The site on this target, an organic hydroperoxide resistance transcriptional regulator from Rhodobacterales, mixes greasy helical surfaces with charged side chains of both signs. A binder has to cover the first while finding partners, or room in solvent, for the second. The starting point is a helical minibinder of 79 residues.

Target sequence: MTGPTVTEEVKLGPMADSLGFLLRLSQLESFRDFYTGMEDLGMRPGEFSVLMLIGENPGIRQGVLARKLMIKRAHMTKMVQAMEADGLVTRTVPPEDKRSIELRLSEQGAARLAHMRGPFEEHESRNLSRLSDAELDTLKRLLKTYLDVRE

Starting binder: HNYFDEKISNLEDLLSDLFDVMFMSGSRKEQIEITEQFIDHAEKLIKKATPGQLEYYKLMLAVFIRYLRQLQEAEAAKQ

Co-folded model of the target and the binder:
Amino acid sequence: MTGPTVTEEVKLGPMADSLGFLLRLSQLESFRDFYTGMEDLGMRPGEFSVLMLIGENPGIRQGVLARKLMIKRAHMTKMVQAMEADGLVTRTVPPEDKRSIELRLSEQGAARLAHMRGPFEEHESRNLSRLSDAELDTLKRLLKTYLDVRE
Amino acid sequence: HNYFDEKISNLEDLLSDLFDVMFMSGSRKEQIEITEQFIDHAEKLIKKATPGQLEYYKLMLAVFIRYLRQLQEAEAAKQ
Repeated sequence: MTGPTVTEEVKLGPMADSLGFLLRLSQLESFRDFYTGMEDLGMRPGEFSVLMLIGENPGIRQGVLARKLMIKRAHMTKMVQAMEADGLVTRTVPPEDKRSIELRLSEQGAARLAHMRGPFEEHESRNLSRLSDAELDTLKRLLKTYLDVRE
Repeated sequence: HNYFDEKISNLEDLLSDLFDVMFMSGSRKEQIEITEQFIDHAEKLIKKATPGQLEYYKLMLAVFIRYLRQLQEAEAAKQ
């Protein structure tokens, strides 16, 4: 069951034409849609993103990961510590650079990522928005251009 | 459990932290707790808001009160 949008009973006034404001509200809608579809799996939006990026980039430095996801350093550290405690990620300090922390999936982390991939793809195939499928595809394409995201 | 630094003194910093914390959350129940704490903190900021800030702070508070209600209704329907 979906409720009204976060903006339905609130008049936006001039903010309705602010891209930054619209993106902020869109992110809230995305969080709500994610938990509607994925809650029973215990999947965190951040957990999937972090596990996927580490899996695609074994040895990625924690600071690089935080910058890529636009997450504050302290919050990324907290998230990585939790994943390490759960046995999903290993942290190593390379002997040649003791100030860096390199991240790799553990065997359990790789297995968890593999388990989550099917349900995530199923969730992403659903269109829970008010947009047509064609409009949603257009929005994603425009956001990739906006963010300079390459394939 | 405290999700936000009590020393945050403006809404944009609070919103920045909110979205990081939501990205890291694991459940709708956690999202409810996070949003409740955000609202409580935002209400304190409104009491100290300048006249120039006040309209925007009230708008954002109203948005998140609506969001909290939606989360609570979805959680109740699940049970």

Every structure and binding verdict here is a prediction from a computed interface, not a measurement. Each variant is built on the reference, the best design so far, and compared with it.

At the outset, binder helix 1 runs past the target's Arg24, Leu28, Ile71 and His75. The following loop and helix 2 meet target Tyr35 and Glu39, while helix 3 covers target Phe21 and the N-terminal stretch around Val6.

With G26R, the binder likely ranks far below the reference. The binder's loop Gly26 only grazes target Tyr35 and Arg44, and the variant has no reliable pose. Lost backbone freedom or repulsion from Arg44 could contribute, but no contacts are available to test either idea.

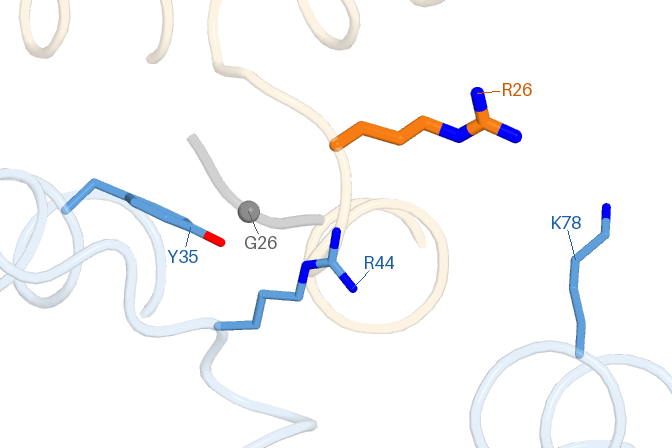
G26R overlaid on the earlier pose near target Tyr35, Arg44 and Lys78, with the old side chain gray, the new one orange and target residues blue. Each close-up shows one of several predicted models, with close polar atoms joined by dashes; only those that persist from model to model count as bonds in the text.

For L15F, Y67I and K78R together, predicted affinity declines steeply. In the reference, binder Leu15 rests on target Arg24, binder Tyr67 covers target Val6 and Leu28, and binder Lys78 pairs with target Glu39 and Asp40. The variant cannot be placed confidently, so the responsible substitution is unknown.

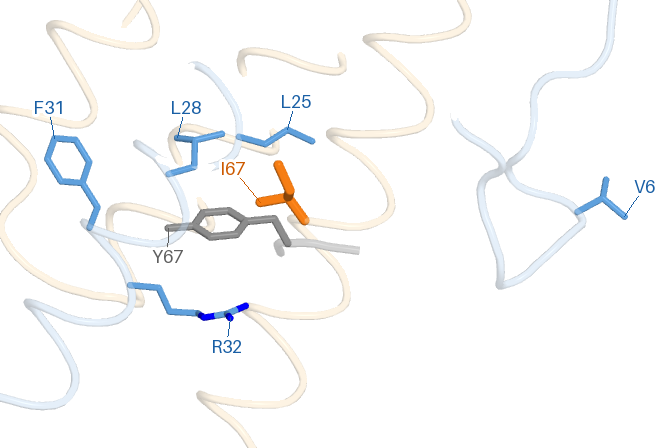
Y67I with target Val6, Leu25, Leu28, Phe31 and Arg32.

The S25F, S27F, K78N variant is modelled to bind much less tightly than the reference, and its pose is again uncertain. The binder's Ser25 hydrogen-bonds to target Tyr35, and its Ser27 sits at that ring's edge. Phenylalanines may crowd this loop, while asparagine at 78 cannot form the lysine's salt bridges.

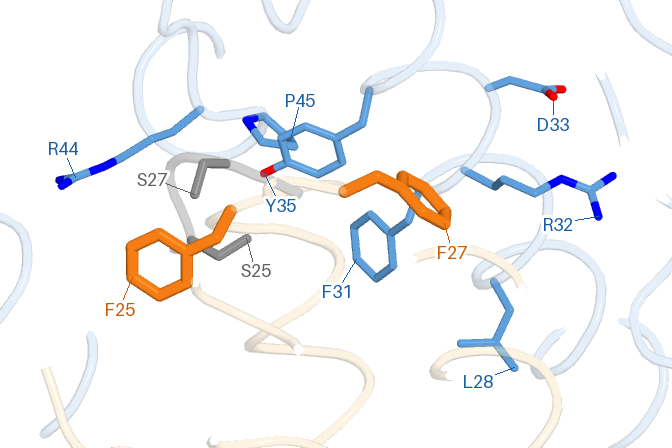
S25F and S27F overlaid on the earlier pose near target Phe31, Tyr35 and Arg44.

For F19Y, the predicted verdict is an equivalent binder. The ring in helix 1 still lies against target Arg24, Gln27 and Leu28. It gains a hydrogen bond to the Arg24 backbone but leaves target Phe31, and binder Met22 loses target Leu28. The trade appears even, and the reference keeps phenylalanine.

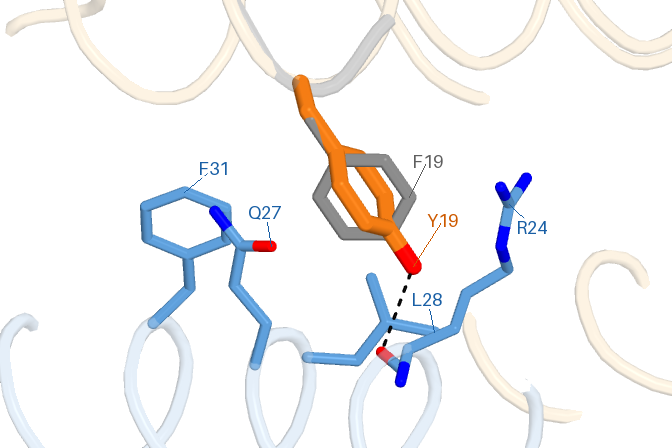
F19Y with target Arg24, Gln27, Leu28 and Phe31.

I expect A77D to leave binding essentially unchanged. Neither residue at this helix 3 position touches the target consistently, so the added charge has no steady partner. It is not carried forward.

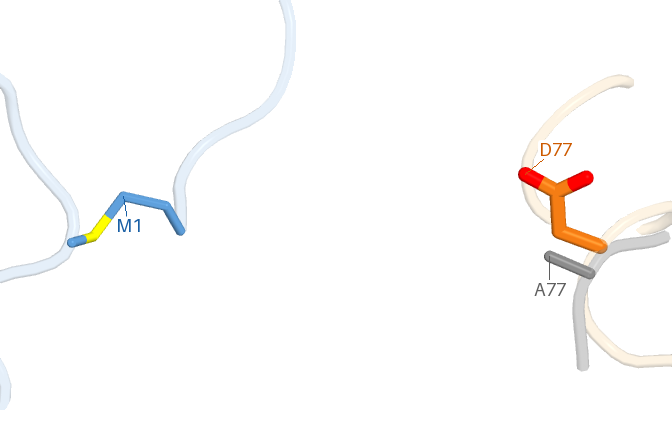
A77D with target Met1.

With E12K, F23L and K78E, the binder likely ranks below the reference. The charge reversals remove salt bridges from binder position 12 to target Arg24 and from 78 to target Glu39 and Asp40. Binder Phe23 reaches target Pro45, Gly46, Ser49, Ile71 and Met79, whereas the smaller leucine meets only Phe31, Gly46 and Ile71 and lacks the backbone hydrogen bond to Gly46. The pose shifts, and binder Asp13 takes over the pairing with Arg24, apparently without making up the losses.

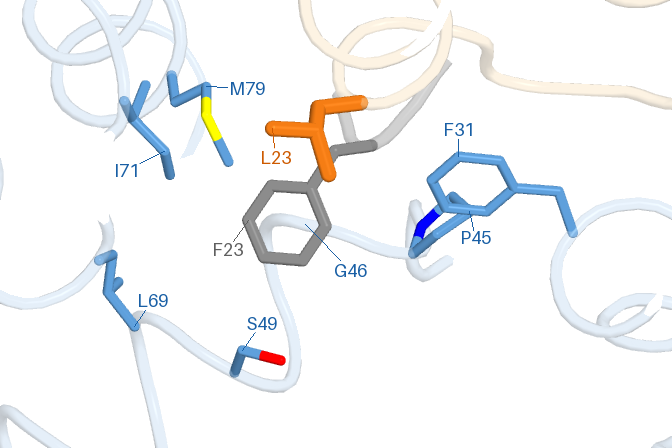
F23L with target Phe31, Gly46, Ser49, Ile71 and Met79.

For D20M, F23I and S27Y, predicted affinity falls sharply, and no dependable pose emerges. Methionine cannot reproduce the hydrogen bonds from binder Asp20 to target His75 and the Lys72 backbone. Isoleucine has less reach than phenylalanine, and tyrosine adds bulk to the loop. Any of these could matter.

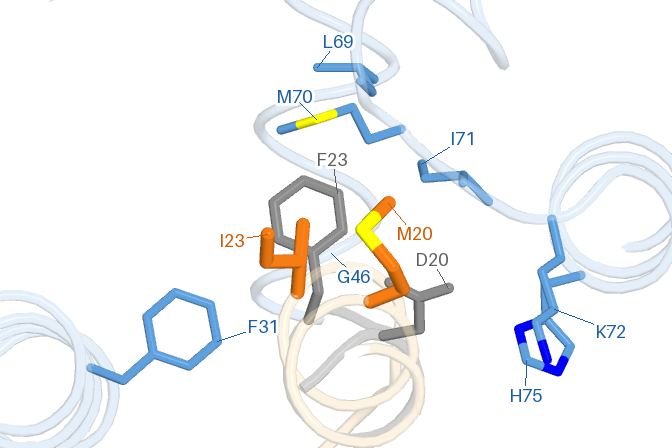
D20M and F23I with target Gly46, Ile71, Lys72 and His75.

The Y67F variant is computed to bind about as tightly as the reference. The ring keeps target Leu28 but loses Val6, while binder Leu71 picks up target Arg32. The hydroxyl seems dispensable in this background, though the reference retains it.

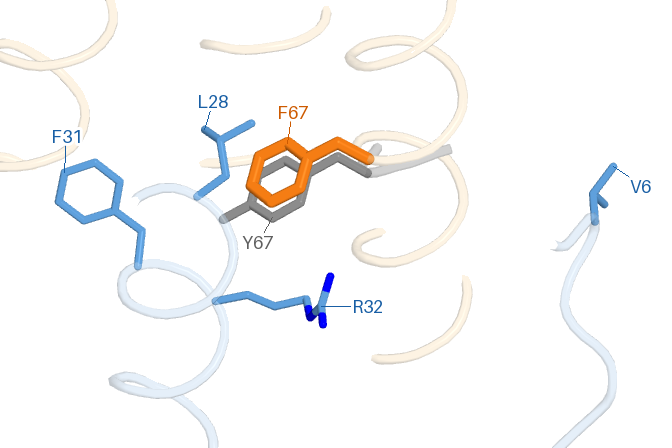
Y67F with target Val6, Leu28, Phe31 and Arg32.

For N10S, V21M and Q70L, the predicted verdict is an improved binder. Binder Gln70 hydrogen-bonds to target Arg32 and the backbone of Pro4 and Thr5. Leucine gives up those bonds and packs against all of these residues, keeping Val6 as well. Binder Met21 reaches target His75, where valine had no lasting contact, and position 10 stays off the interface. Binder Tyr67 also gains a hydrogen bond to the target Leu28 backbone. Added nonpolar coverage is a plausible cause, although no substitution is isolated. This variant becomes the reference.

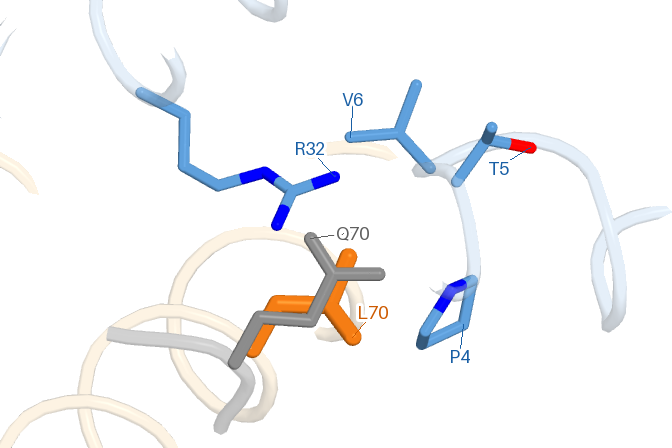
Q70L with target Pro4, Thr5, Val6 and Arg32.

My prediction is that F19L, G26Y and L59V together weaken binding. Binder Leu19 scarcely reaches the surface its ring covered. In helix 3, Val59 retains target Phe21 but loses Leu12 and Met15. Binder Tyr26 finds target Gly42 and Arg44, which seems too little to repay the shrunken side chains and the loss of binder Glu12's salt bridge.

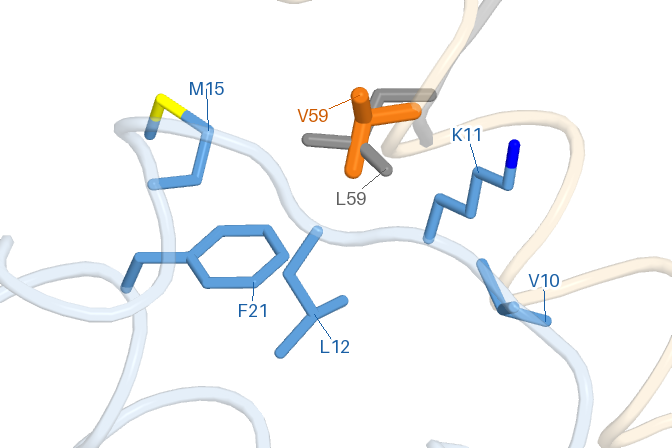
L59V with target Leu12, Met15 and Phe21.

With A74D, the binder likely ranks above the reference. The alanine in helix 3 has no stable contact, but aspartate forms a salt bridge with target Arg32, which lost a hydrogen bond when binder Gln70 became leucine. Binder Arg28 also settles against target Tyr35, and binder Arg66 against target Val10. Unlike A77D, this substitution puts an acid within reach of a positive partner, which probably explains the gain. It joins the reference.

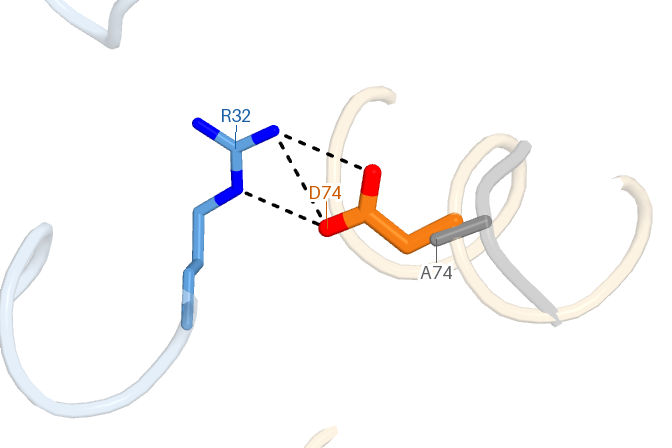
A74D with target Arg32.

For Y57N, predicted affinity shows no real departure from the reference. This helix 3 position makes no sustained target contact with either side chain, and tyrosine stays.

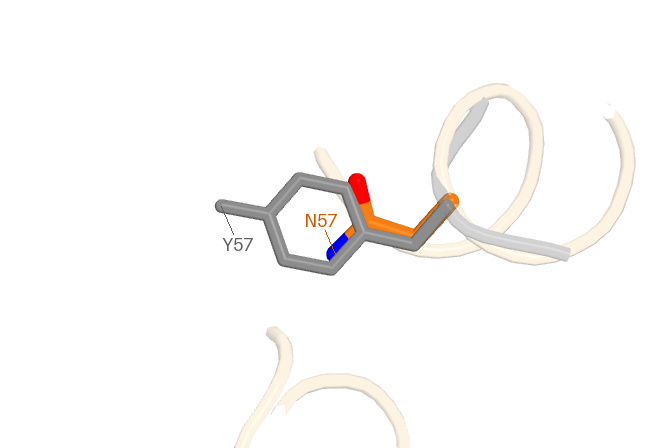
Y57N, with no target residue close enough to draw.

The D20N, L59M, L70F variant is modelled to bind far less tightly than the reference. Binder Met59 and Phe70 keep their predecessors' partners. Binder Asn20 still touches target His75 but loses Ile71 and the hydrogen bonds to His75 and Lys72, perhaps because an amide is a poorer acceptor than a carboxylate. Salt bridges from binder Arg66 to target Glu8 and binder Arg69 to target Glu9 also disappear, so position 20 is only a suspect.

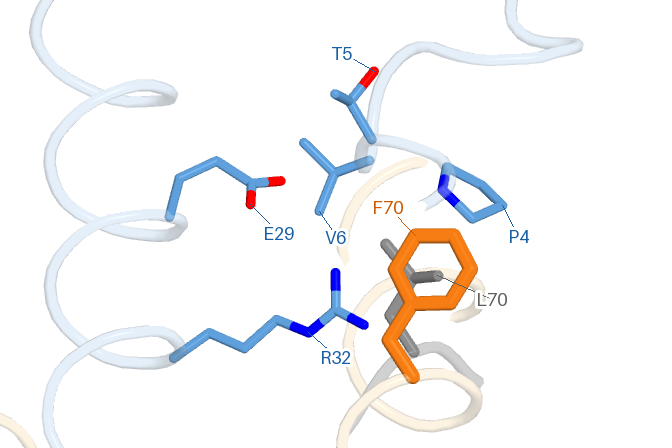
L70F with target Pro4, Thr5, Val6 and Arg32.

For E12K, S25R and R66F, the predicted verdict is a severely impaired binder, with no trustworthy pose. Lysine replaces the acid facing target Arg24, arginine replaces the small serine bonded to target Tyr35, and phenylalanine cannot pair with target Glu8 and Glu9. Their separate effects are unresolved.

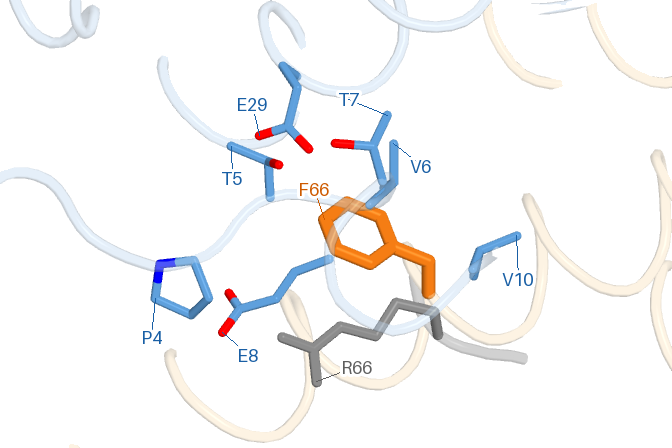
R66F overlaid on the earlier pose near target Val6, Glu8 and Val10.

I expect G26R, Q31M and R66E together to strengthen binding. In helix 2, Met31 trades glutamine's hydrogen bond to the target Phe31 backbone for packing on that residue, and keeps target Tyr35. A flexible nonpolar side chain plausibly suits these aromatics. Binder Arg26 lies against target Arg44 despite their like charges. Binder Glu66 gives up the salt bridges to target Glu8 and Glu9 but packs along Val6, Glu9 and Val10, while binder Lys78 gains a salt bridge to target Asp40.

The contacts do not fully explain this result. G26R alone fared very badly in the starting design, so its effect evidently depends on context, and its presence here does not show that it helps. All three substitutions enter the reference.

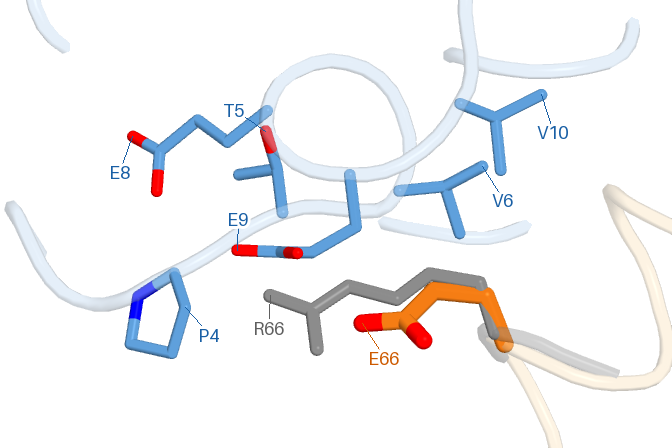
R66E with target Val6, Glu8, Glu9 and Val10.

With K78H, the binder likely ranks alongside the reference. Near the end of helix 3, a hydrogen bond replaces the salt bridge to target Asp40, suggesting that a polar contact suffices. Lysine is retained.

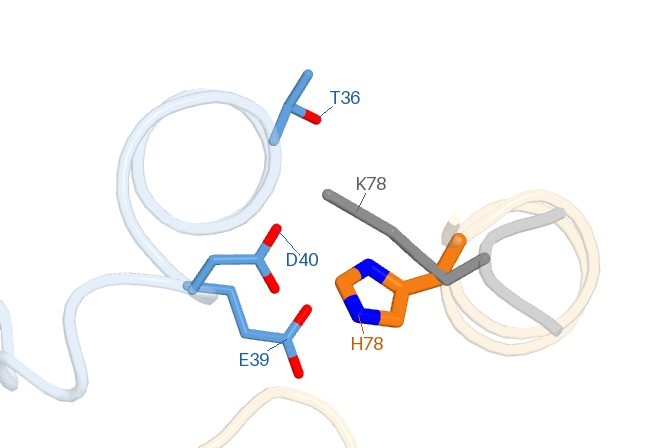
K78H with target Thr36, Glu39 and Asp40.

For L15I, S27E and R28K, predicted affinity declines. Binder Ile15 still meets target Arg24, but binder Glu27 loses the backbone hydrogen bond to target Tyr35. Binder Lys28 stays on Tyr35 and bonds to target Thr36, yet lacks arginine's hydrogen bond to Tyr35 and salt bridge to target Glu39. Binder Ser25 loses a bond to Tyr35 too, pointing to a loosened polar network around the loop.

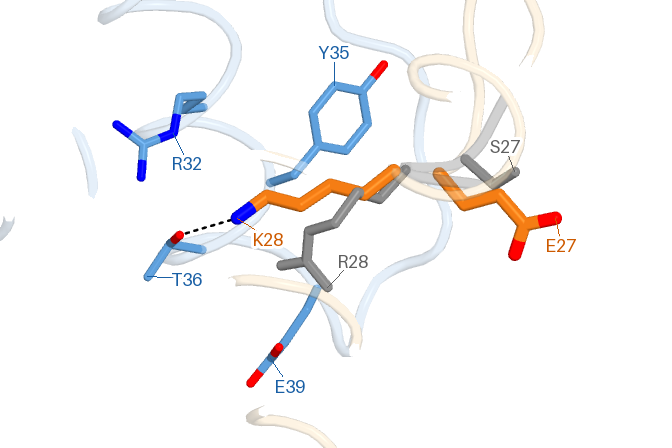
S27E and R28K with target Tyr35, Thr36 and Glu39.

The F23Q, M24L, Y67M variant is computed to bind less tightly than the reference. Binder Gln23 keeps the backbone bond to target Gly46 and touches Phe31 and Ile71, but abandons Ser49, Val50, Leu69 and Met79. Binder Leu24 and Met67 preserve their packing partners, although the hydrogen bond from 67 to target Leu28 goes. An underfilled nonpolar pocket at 23 is the likeliest explanation.

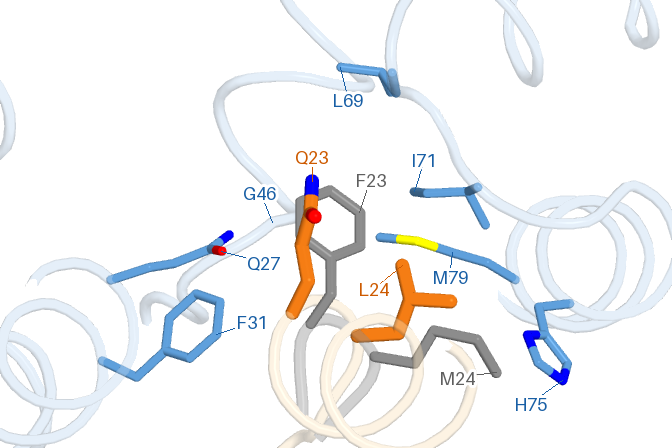
F23Q and M24L with target Phe31, Gly46, Ile71, His75 and Met79.

For M22W, R28Q and L59I, the predicted verdict is a greatly impaired binder. Binder Trp22 reaches the same target Leu28 and Phe31 as methionine. Binder Gln28 keeps only its packing on target Tyr35 and loses Glu39. Binder Ile59 merely skims target Met15 and Phe21, perhaps because it branches too close to the backbone, and binder Tyr56 loses its bond to target Arg24. The damage appears to be spread across the interface.

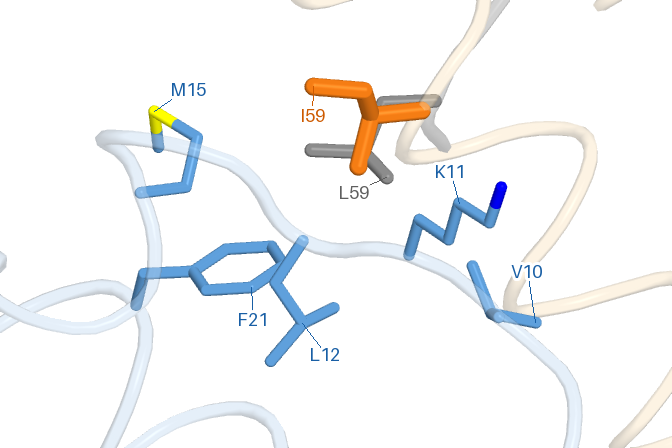
L59I with target Leu12, Met15 and Phe21.

The best design overall carries N10S, V21M, G26R, Q31M, R66E, Q70L and A74D. Its modelled interface is confident, and it is predicted to bind far better than the start.

Final binder: HNYFDEKISSLEDLLSDLFDMMFMSRSRKEMIEITEQFIDHAEKLIKKATPGQLEYYKLMLAVFIEYLRLLQEDEAAKQ

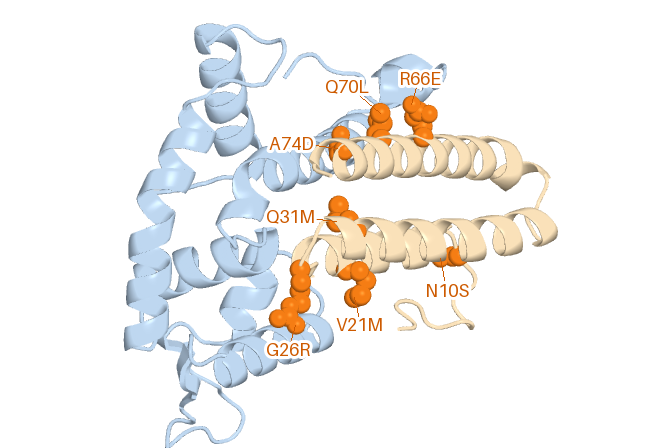
The final complex, with the target pale blue, the binder pale orange and side chains that differ from the start as orange spheres.

The predictions favor a binder with broad nonpolar coverage. That means Phe23 in the pocket lined by target Val50, Leu69, Ile71 and Met79, an aromatic ring at binder 19 over target Arg24 and Leu28, another at binder 67, and Leu59 on target Met15 and Phe21. Binder Met21, Met31 and Leu70 extend this coverage, though each arrived with other substitutions.

They also favor polar groups with specific partners: binder Asp74 for target Arg32, the best-isolated gain, along with Glu12 for target Arg24, Asp20 for target Lys72 and His75, and Arg28 and the loop serines for target Tyr35 and Glu39. Binder 78 accepts lysine or histidine, while the substitutions at 57 and 77 make little difference. On evidence mostly from combined substitutions, the predictions argue against shrinking the side chains at binder 19, 23 or 59, adding bulk at 25 or 27, reversing the charge at 12, and replacing Asp20 or Arg28 even with close chemical relatives.